How does a small protein cover a patch of oily side chains when charged ones lie right beside it? That is the problem posed by this largely helical site on the DUF4351 domain-containing protein from Moorella thermoacetica. Every structure and outcome here is computed, and no binding has been measured.

The target sequence is: MDREKRQKGGKEFLRRCAEDIINSDLDLETKKTVLLRAEIFAGLVFDKKAIDLVFREVEQMLSIEESAGYQRIFEKGMEKGMEKGIEKGQQESLLDVTIRLLSKKFRKIPREYLARIKEQDVYVLQQIIDSIFDINDLKELEDYLQ

The starting design, a 70-residue minibinder, is: SLLDKGVKIFTEGMSEETKKEIKKDAKELIYYYKNGKEGEAEKLVKKVAKKNKEAALIIVLIALIAAAAA

Modelled complex:
Amino acid sequence: MDREKRQKGGKEFLRRCAEDIINSDLDLETKKTVLLRAEIFAGLVFDKKAIDLVFREVEQMLSIEESAGYQRIFEKGMEKGMEKGIEKGQQESLLDVTIRLLSKKFRKIPREYLARIKEQDVYVLQQIIDSIFDINDLKELEDYLQ
Amino acid sequence: SLLDKGVKIFTEGMSEETKKEIKKDAKELIYYYKNGKEGEAEKLVKKVAKKNKEAALIIVLIALIAAAAA
């Protein structure tokens, strides 16, 4: 049996369950609170692409009038989740560039430096990249690594 | 875990008894979903919704988001 097809069918079942409850007599303020918390949880779990997918599913489940209050709460939750996912994606991209540049310049990066570089945030990685032509010895990385 | 994080977020301000019930039901729902037990999942959701529609919505959303993350 196709596992992907079964899971996709199970996801549609869960979506229908959520729609049925949302369209029931559950009060509007409770719906708004629960859906805001769903967006916050999704933002902690996913990168930007997955957040967009969850956002569209939530909008499709909702059959309620929009309000400025709900939109502000939703945007704040999504912004927090996207900020976390965007930072991780940027860190991974800058890490790849940093390792590529250092490897081209020095042929080999000692494992101790590689491990420390992998743990650095976006700011540190950007500083190394911006300074690549000023770094003439791998020991100079000590000036950048935290 | 994803389950613990989801329960904490969704149940902020609820009693400890309610939090434990929601965690138990969400875990069971995820189990049924992962094992293709749609009939058992439907029974669980309906049972929970009969007592507390908010709790039913919470466990469904936790399971949906956890499934998307897998």

The binder meets the target mainly through its helices 1 and 4. Each candidate is made from the baseline, the best design so far, and compared with it. Changes are always to the binder.

## Candidate 1

What happens when L64->I and I65->T are made in helix 4?

Predicted affinity decreases sharply, and the starting design remains the baseline. L64 originally rests on target K11 and L14, and I65 on target A38, F41, A42 and F46. The candidate cannot be placed reliably on the target. A smaller, polar threonine plausibly suits that oily patch poorly, but the two changes cannot be separated.

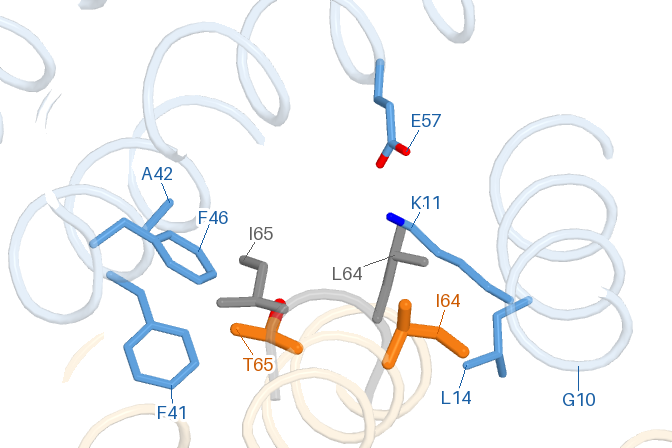
I65->T and L64->I near target K11, L14, F41 and F46, with old side chains gray, new ones orange and target residues blue. These views use one predicted model apiece and draw its polar contacts as dashes; the description keeps to bonds found in a majority of the models.

## Candidate 2

How do L64->R and A66->V, also in helix 4, fare?

This candidate ranks better, and both changes enter the baseline. The binder shifts its pose: position 64 leaves target K11 and L14, lies along R16 and C17, and forms a salt bridge with D20, despite R16's like charge. V66 reaches target F41, whereas alanine had no stable contact. The charge pair, the added nonpolar packing or both could account for the gain.

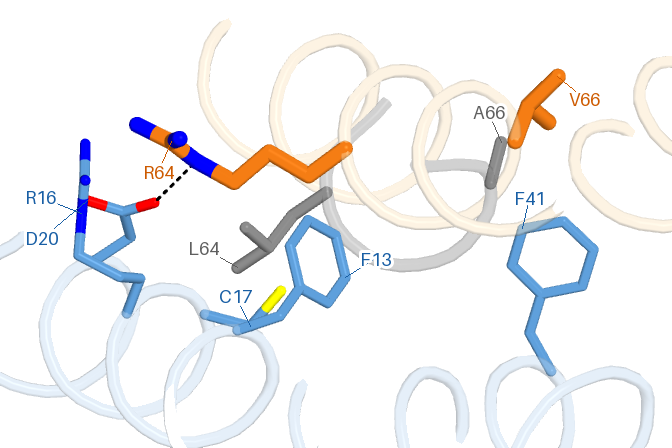
L64->R and A66->V with target F13, R16, C17, D20 and F41.

## Candidate 3

What follows from I9->Y in helix 1 and E12->L in the adjoining loop?

Predicted affinity decreases, so neither is kept. I9 lies against target R37, I40 and F41 and makes a backbone hydrogen bond to R37. Tyrosine keeps I40 and F41 and adds L44, but loses R37. L12 gives up glutamate's salt bridge with R37 and lies by target G77 and K80. A looser hold on R37 may be the cost.

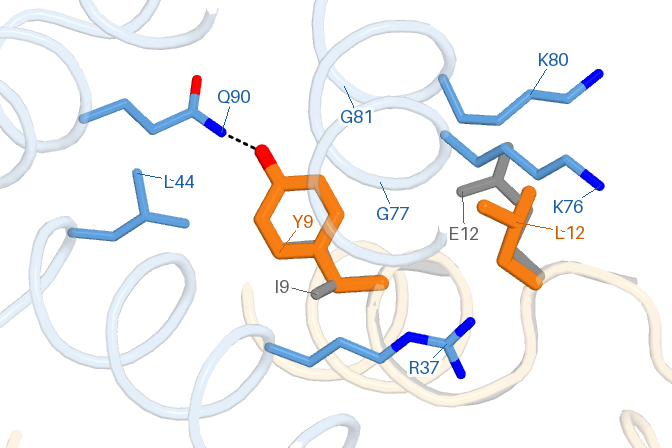
I9->Y and E12->L with target R37, L44, G77 and K80.

## Candidate 4

Where do I30->L in helix 2 and V60->S in helix 4 leave the design?

It ranks better and becomes the baseline. Position 30 has no lasting target contact before or after, and serine loses valine's faint touch on target D20. Elsewhere, binder F10 and E12 gain backbone hydrogen bonds to target R37, while E12's salt bridge disappears. The changed residues' own contacts do not explain the gain, which may be indirect.

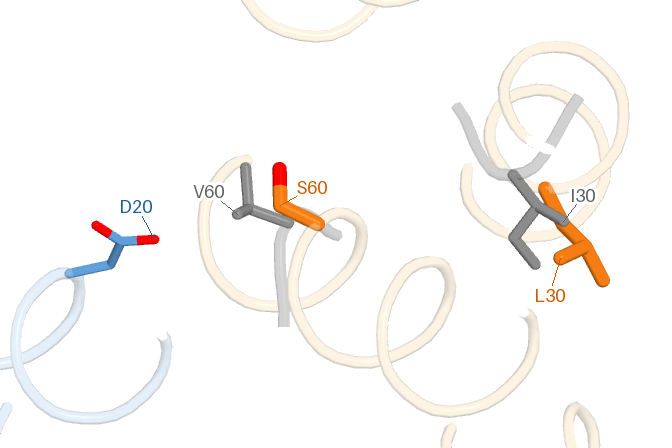
V60->S and I30->L, shown with target D20.

## Candidate 5

What is the effect of T11->A in helix 1 with L57->Y in helix 4?

The candidate ranks worse and is set aside. T11 only grazes target R37, and alanine has no stable contact. L57 sits on target D20, I21 and V34; tyrosine trades V34 for S24 and L26. Binder R64 also loses its salt bridge with D20. The bulky ring may displace helix 4, though the alanine could contribute.

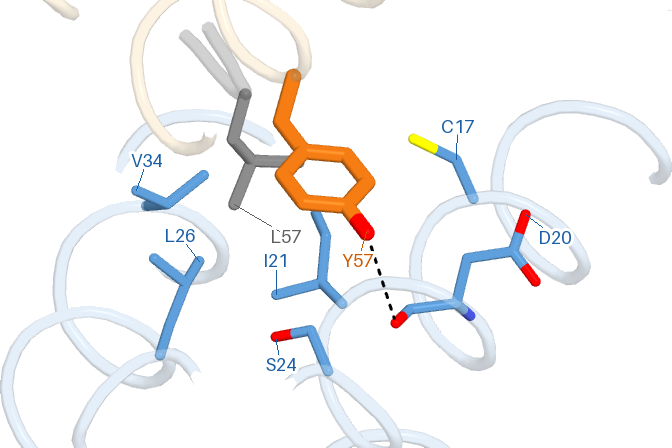
L57->Y among target D20, I21, S24, L26 and V34.

## Candidate 6

How does the design respond to G6->A in helix 1 and R64->L in helix 4?

Its predicted affinity decreases, leaving the baseline as it is. Alanine rests on target F41, which glycine only brushes. R64 by now lies against target F13 and pairs with D20, while leucine touches R16 and C17 and cannot form a salt bridge. That suggests the charge matters, although binder L2 and K5 also lose target L44.

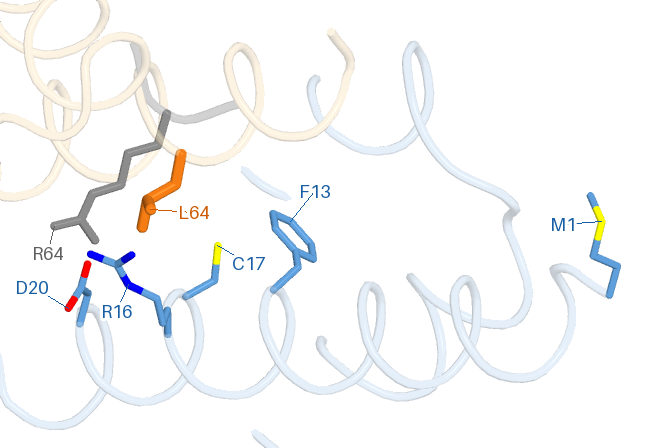
R64->L beside target F13, R16, C17 and D20.

## Candidate 7

What comes of K5->Q in helix 1 and K43->R in helix 3?

Predicted affinity is essentially unchanged, and the baseline stays. Glutamine lies against target L44 just as lysine does, suggesting that this contact needs the side chain's carbon stem more than its charge. Neither residue at position 43 holds a contact with the target.

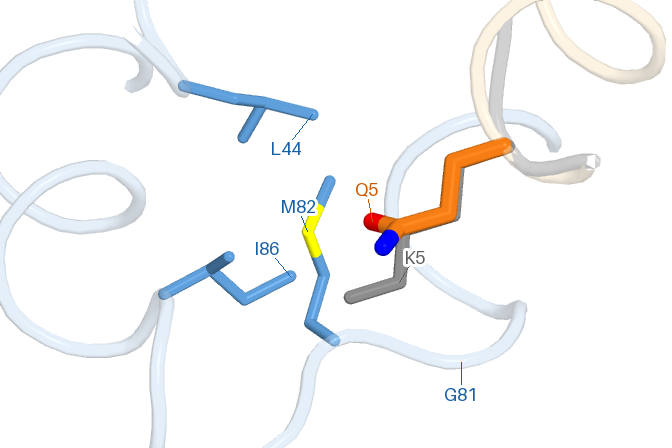
K5->Q near target L44, G81, M82 and I86.

## Candidate 8

What do G6->E and F10->R do in helix 1?

The design ranks far worse, and both are dropped. In the baseline, G6 skims target F41, while F10 fits against R37, A38 and F41 and makes a backbone hydrogen bond to R37. No dependable pose emerges for the candidate. Placing charges against this largely nonpolar surface is a likely cause.

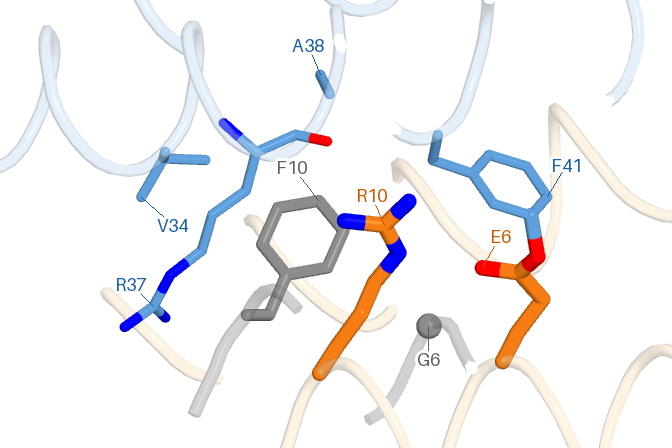
F10->R and G6->E with target V34, R37, A38 and F41.

## Candidate 9

How does the pair L57->V and A67->M in helix 4 compare?

It ranks about the same and is not adopted. The shorter valine lets go of target D20, I21 and V34 and touches L26 instead. Position 67 makes no stable target contact with either side chain. Leucine's packing at 57 therefore seems dispensable, or is offset by new contacts such as binder I62 on target F41.

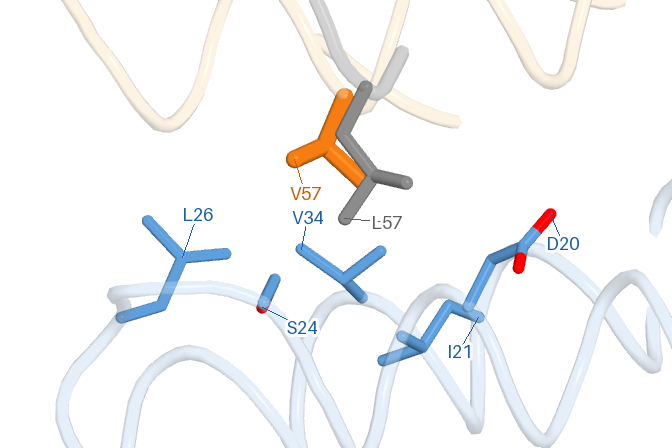
L57->V with target D20, I21, S24, L26 and V34.

## Candidate 10

What results from F10->N in helix 1 and A69->Q in helix 4?

There is a large decrease in predicted affinity, so the baseline holds. Asparagine scarcely reaches target R37, A38 and F41, which phenylalanine covers, and the backbone hydrogen bond to R37 is gone. Q69 keeps alanine's contact with target V45. Losing the aromatic ring is the likelier explanation.

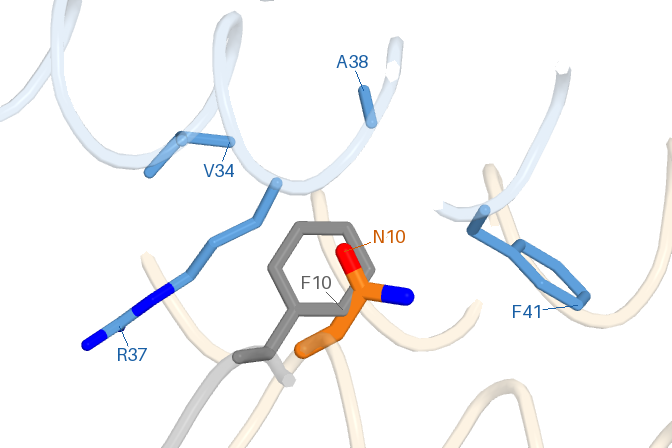
F10->N facing target V34, R37, A38 and F41.

## Candidate 11

What happens with I9->L in helix 1 and I65->F in helix 4?

This pair ranks worse and is discarded. Leucine keeps isoleucine's packing on target R37, I40 and F41, but not its backbone hydrogen bond to R37. I65 touches target F13, F41 and V45; phenylalanine loses V45 and spreads to L14, C17, A42 and F46, while binder V66 loses F41. Broader contact need not mean a better fit, and either altered shape could be responsible.

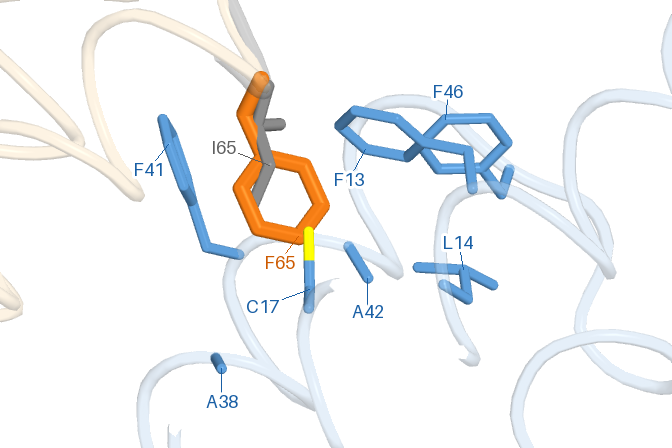
I65->F among target F13, L14, C17, F41, A42 and F46.

## Candidate 12

How do L2->Q in helix 1 and L57->M in helix 4 affect the design?

Predicted affinity decreases steeply, and neither carries forward. L2 covers target F41, L44 and V45, whereas glutamine only grazes F41 and V45. Methionine keeps target D20 and I21 and exchanges V34 for L26. Since position 57 tolerates valine, suspicion falls mainly on the polar residue at position 2, though it is never tested alone.

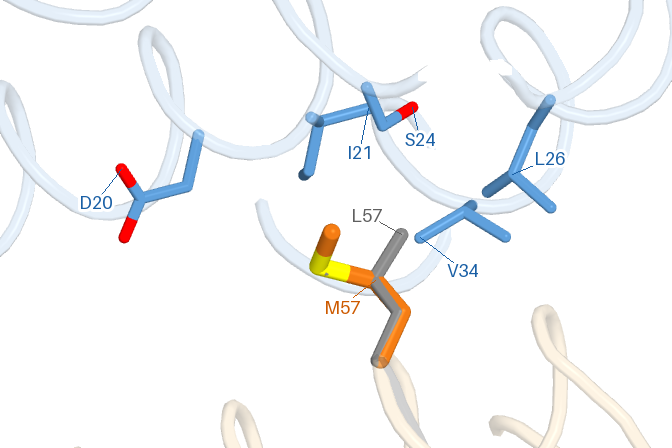
L57->M near target D20, I21, S24, L26 and V34.

## Candidate 13

What about E28->K in helix 2 and N52->D in the loop before helix 4?

The ranking hardly moves, and the baseline is retained. Neither position has a stable target contact before or after. Both changes alter charge, but apparently too far from the interface to matter.

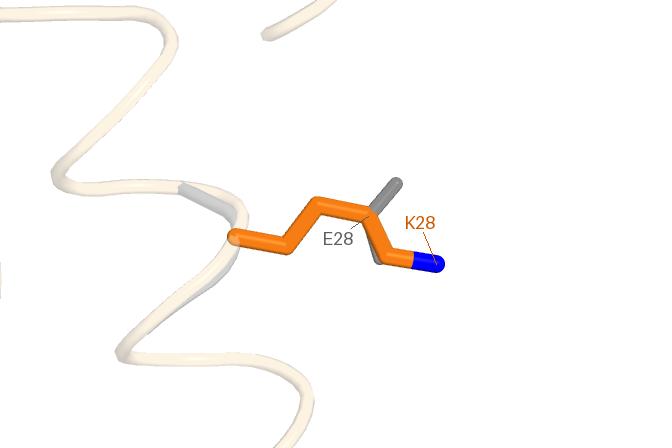
E28->K, with no target residue close enough to be drawn.

## Candidate 14

Where does the design stand after E12->M in the loop and L57->A in helix 4?

Predicted affinity stays about level, so the changes are not kept. Methionine preserves the backbone hydrogen bond to target R37, which needs no acidic side chain. Alanine gives up leucine's packing on target D20, I21 and V34, only brushing I21 and L26. As with valine, a small residue seems acceptable at 57.

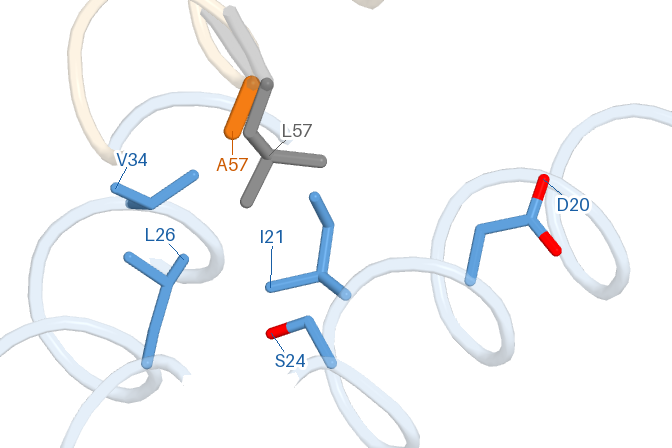
L57->A with target D20, I21, S24, L26 and V34.

## Candidate 15

What is the result of F10->E in helix 1 and K53->Y in helix 4?

The candidate ranks far worse and is passed over. The changes remove the ring that lies on target R37, A38 and F41 and the lysine that pairs with target D25, and the prediction finds no trustworthy pose. Although glutamate could in principle pair with R37, every polar replacement of F10 accompanies a large loss. K53's share remains unknown.

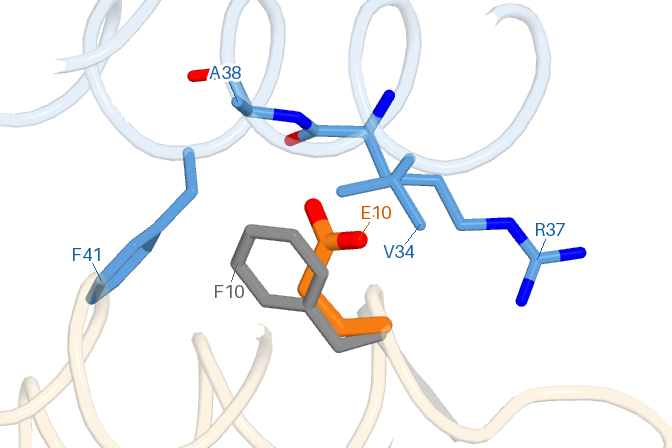
F10->E beside target V34, R37, A38 and F41.

## Candidate 16

How do I9->D in helix 1 and E12->W in the loop perform?

Predicted affinity decreases, and the baseline stands. Aspartate still touches target R37, but loses isoleucine's packing on I40 and F41 and its backbone hydrogen bond to R37. Tryptophan retains position 12's backbone bond to R37. This points to position 9, where tyrosine and leucine also lose the hydrogen bond in lower-ranked candidates.

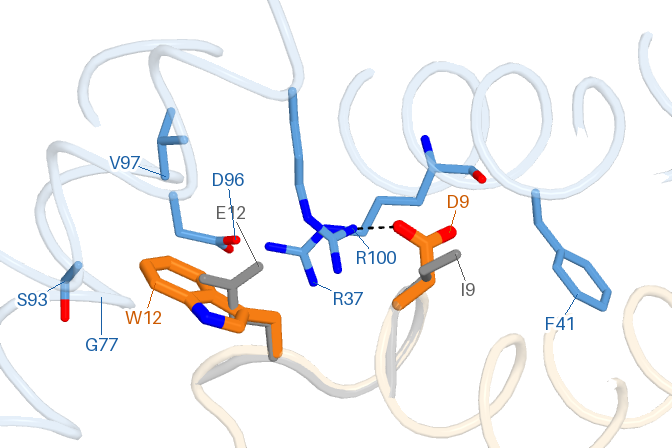
I9->D and E12->W with target R37, F41, G77 and D96.

## What the target wants

The best design is candidate 4, which carries I30->L, V60->S, L64->R and A66->V and ranks far better than the start, with a confidently predicted interface.

Its sequence is: SLLDKGVKIFTEGMSEETKKEIKKDAKELLYYYKNGKEGEAEKLVKKVAKKNKEAALIISLIARIVAAAA

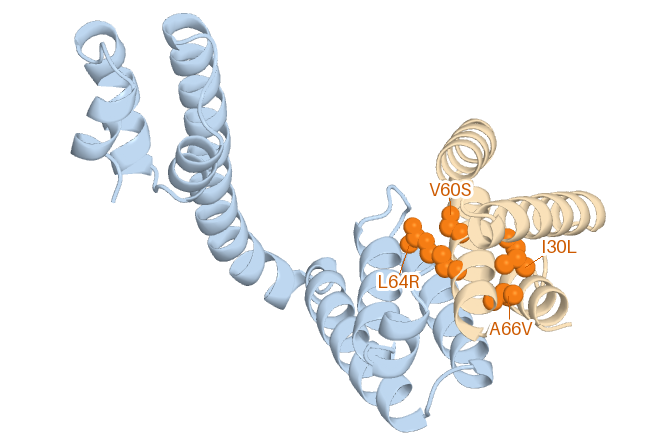
The whole final complex, with the target pale blue, the binder pale orange and side chains that differ from the start as orange spheres.

Because changes come in pairs, each position's role is an inference. The predictions favor nonpolar cover around target F41. In helix 1, that means leucine at 2, isoleucine at 9 and phenylalanine at 10, with the backbone at 9, 10 and 12 hydrogen-bonding to target R37. In helix 4, it means isoleucine at 65 against target F13, F41 and V45, with valine at 66 alongside.

Beside this patch, the predictions favor arginine at 64 to pair with target D20. Binder K53 pairs with target D25, though its worth is less certain. Positions 5 and 12 allow some variety, and 57 accepts leucine or a smaller nonpolar residue.

The predictions disfavor polar or charged side chains at 2, 9, 10 and 65, and aromatic rings at 9, 57 and 65. They suggest matching the oily surface closely in shape and placing charge where the target offers a partner.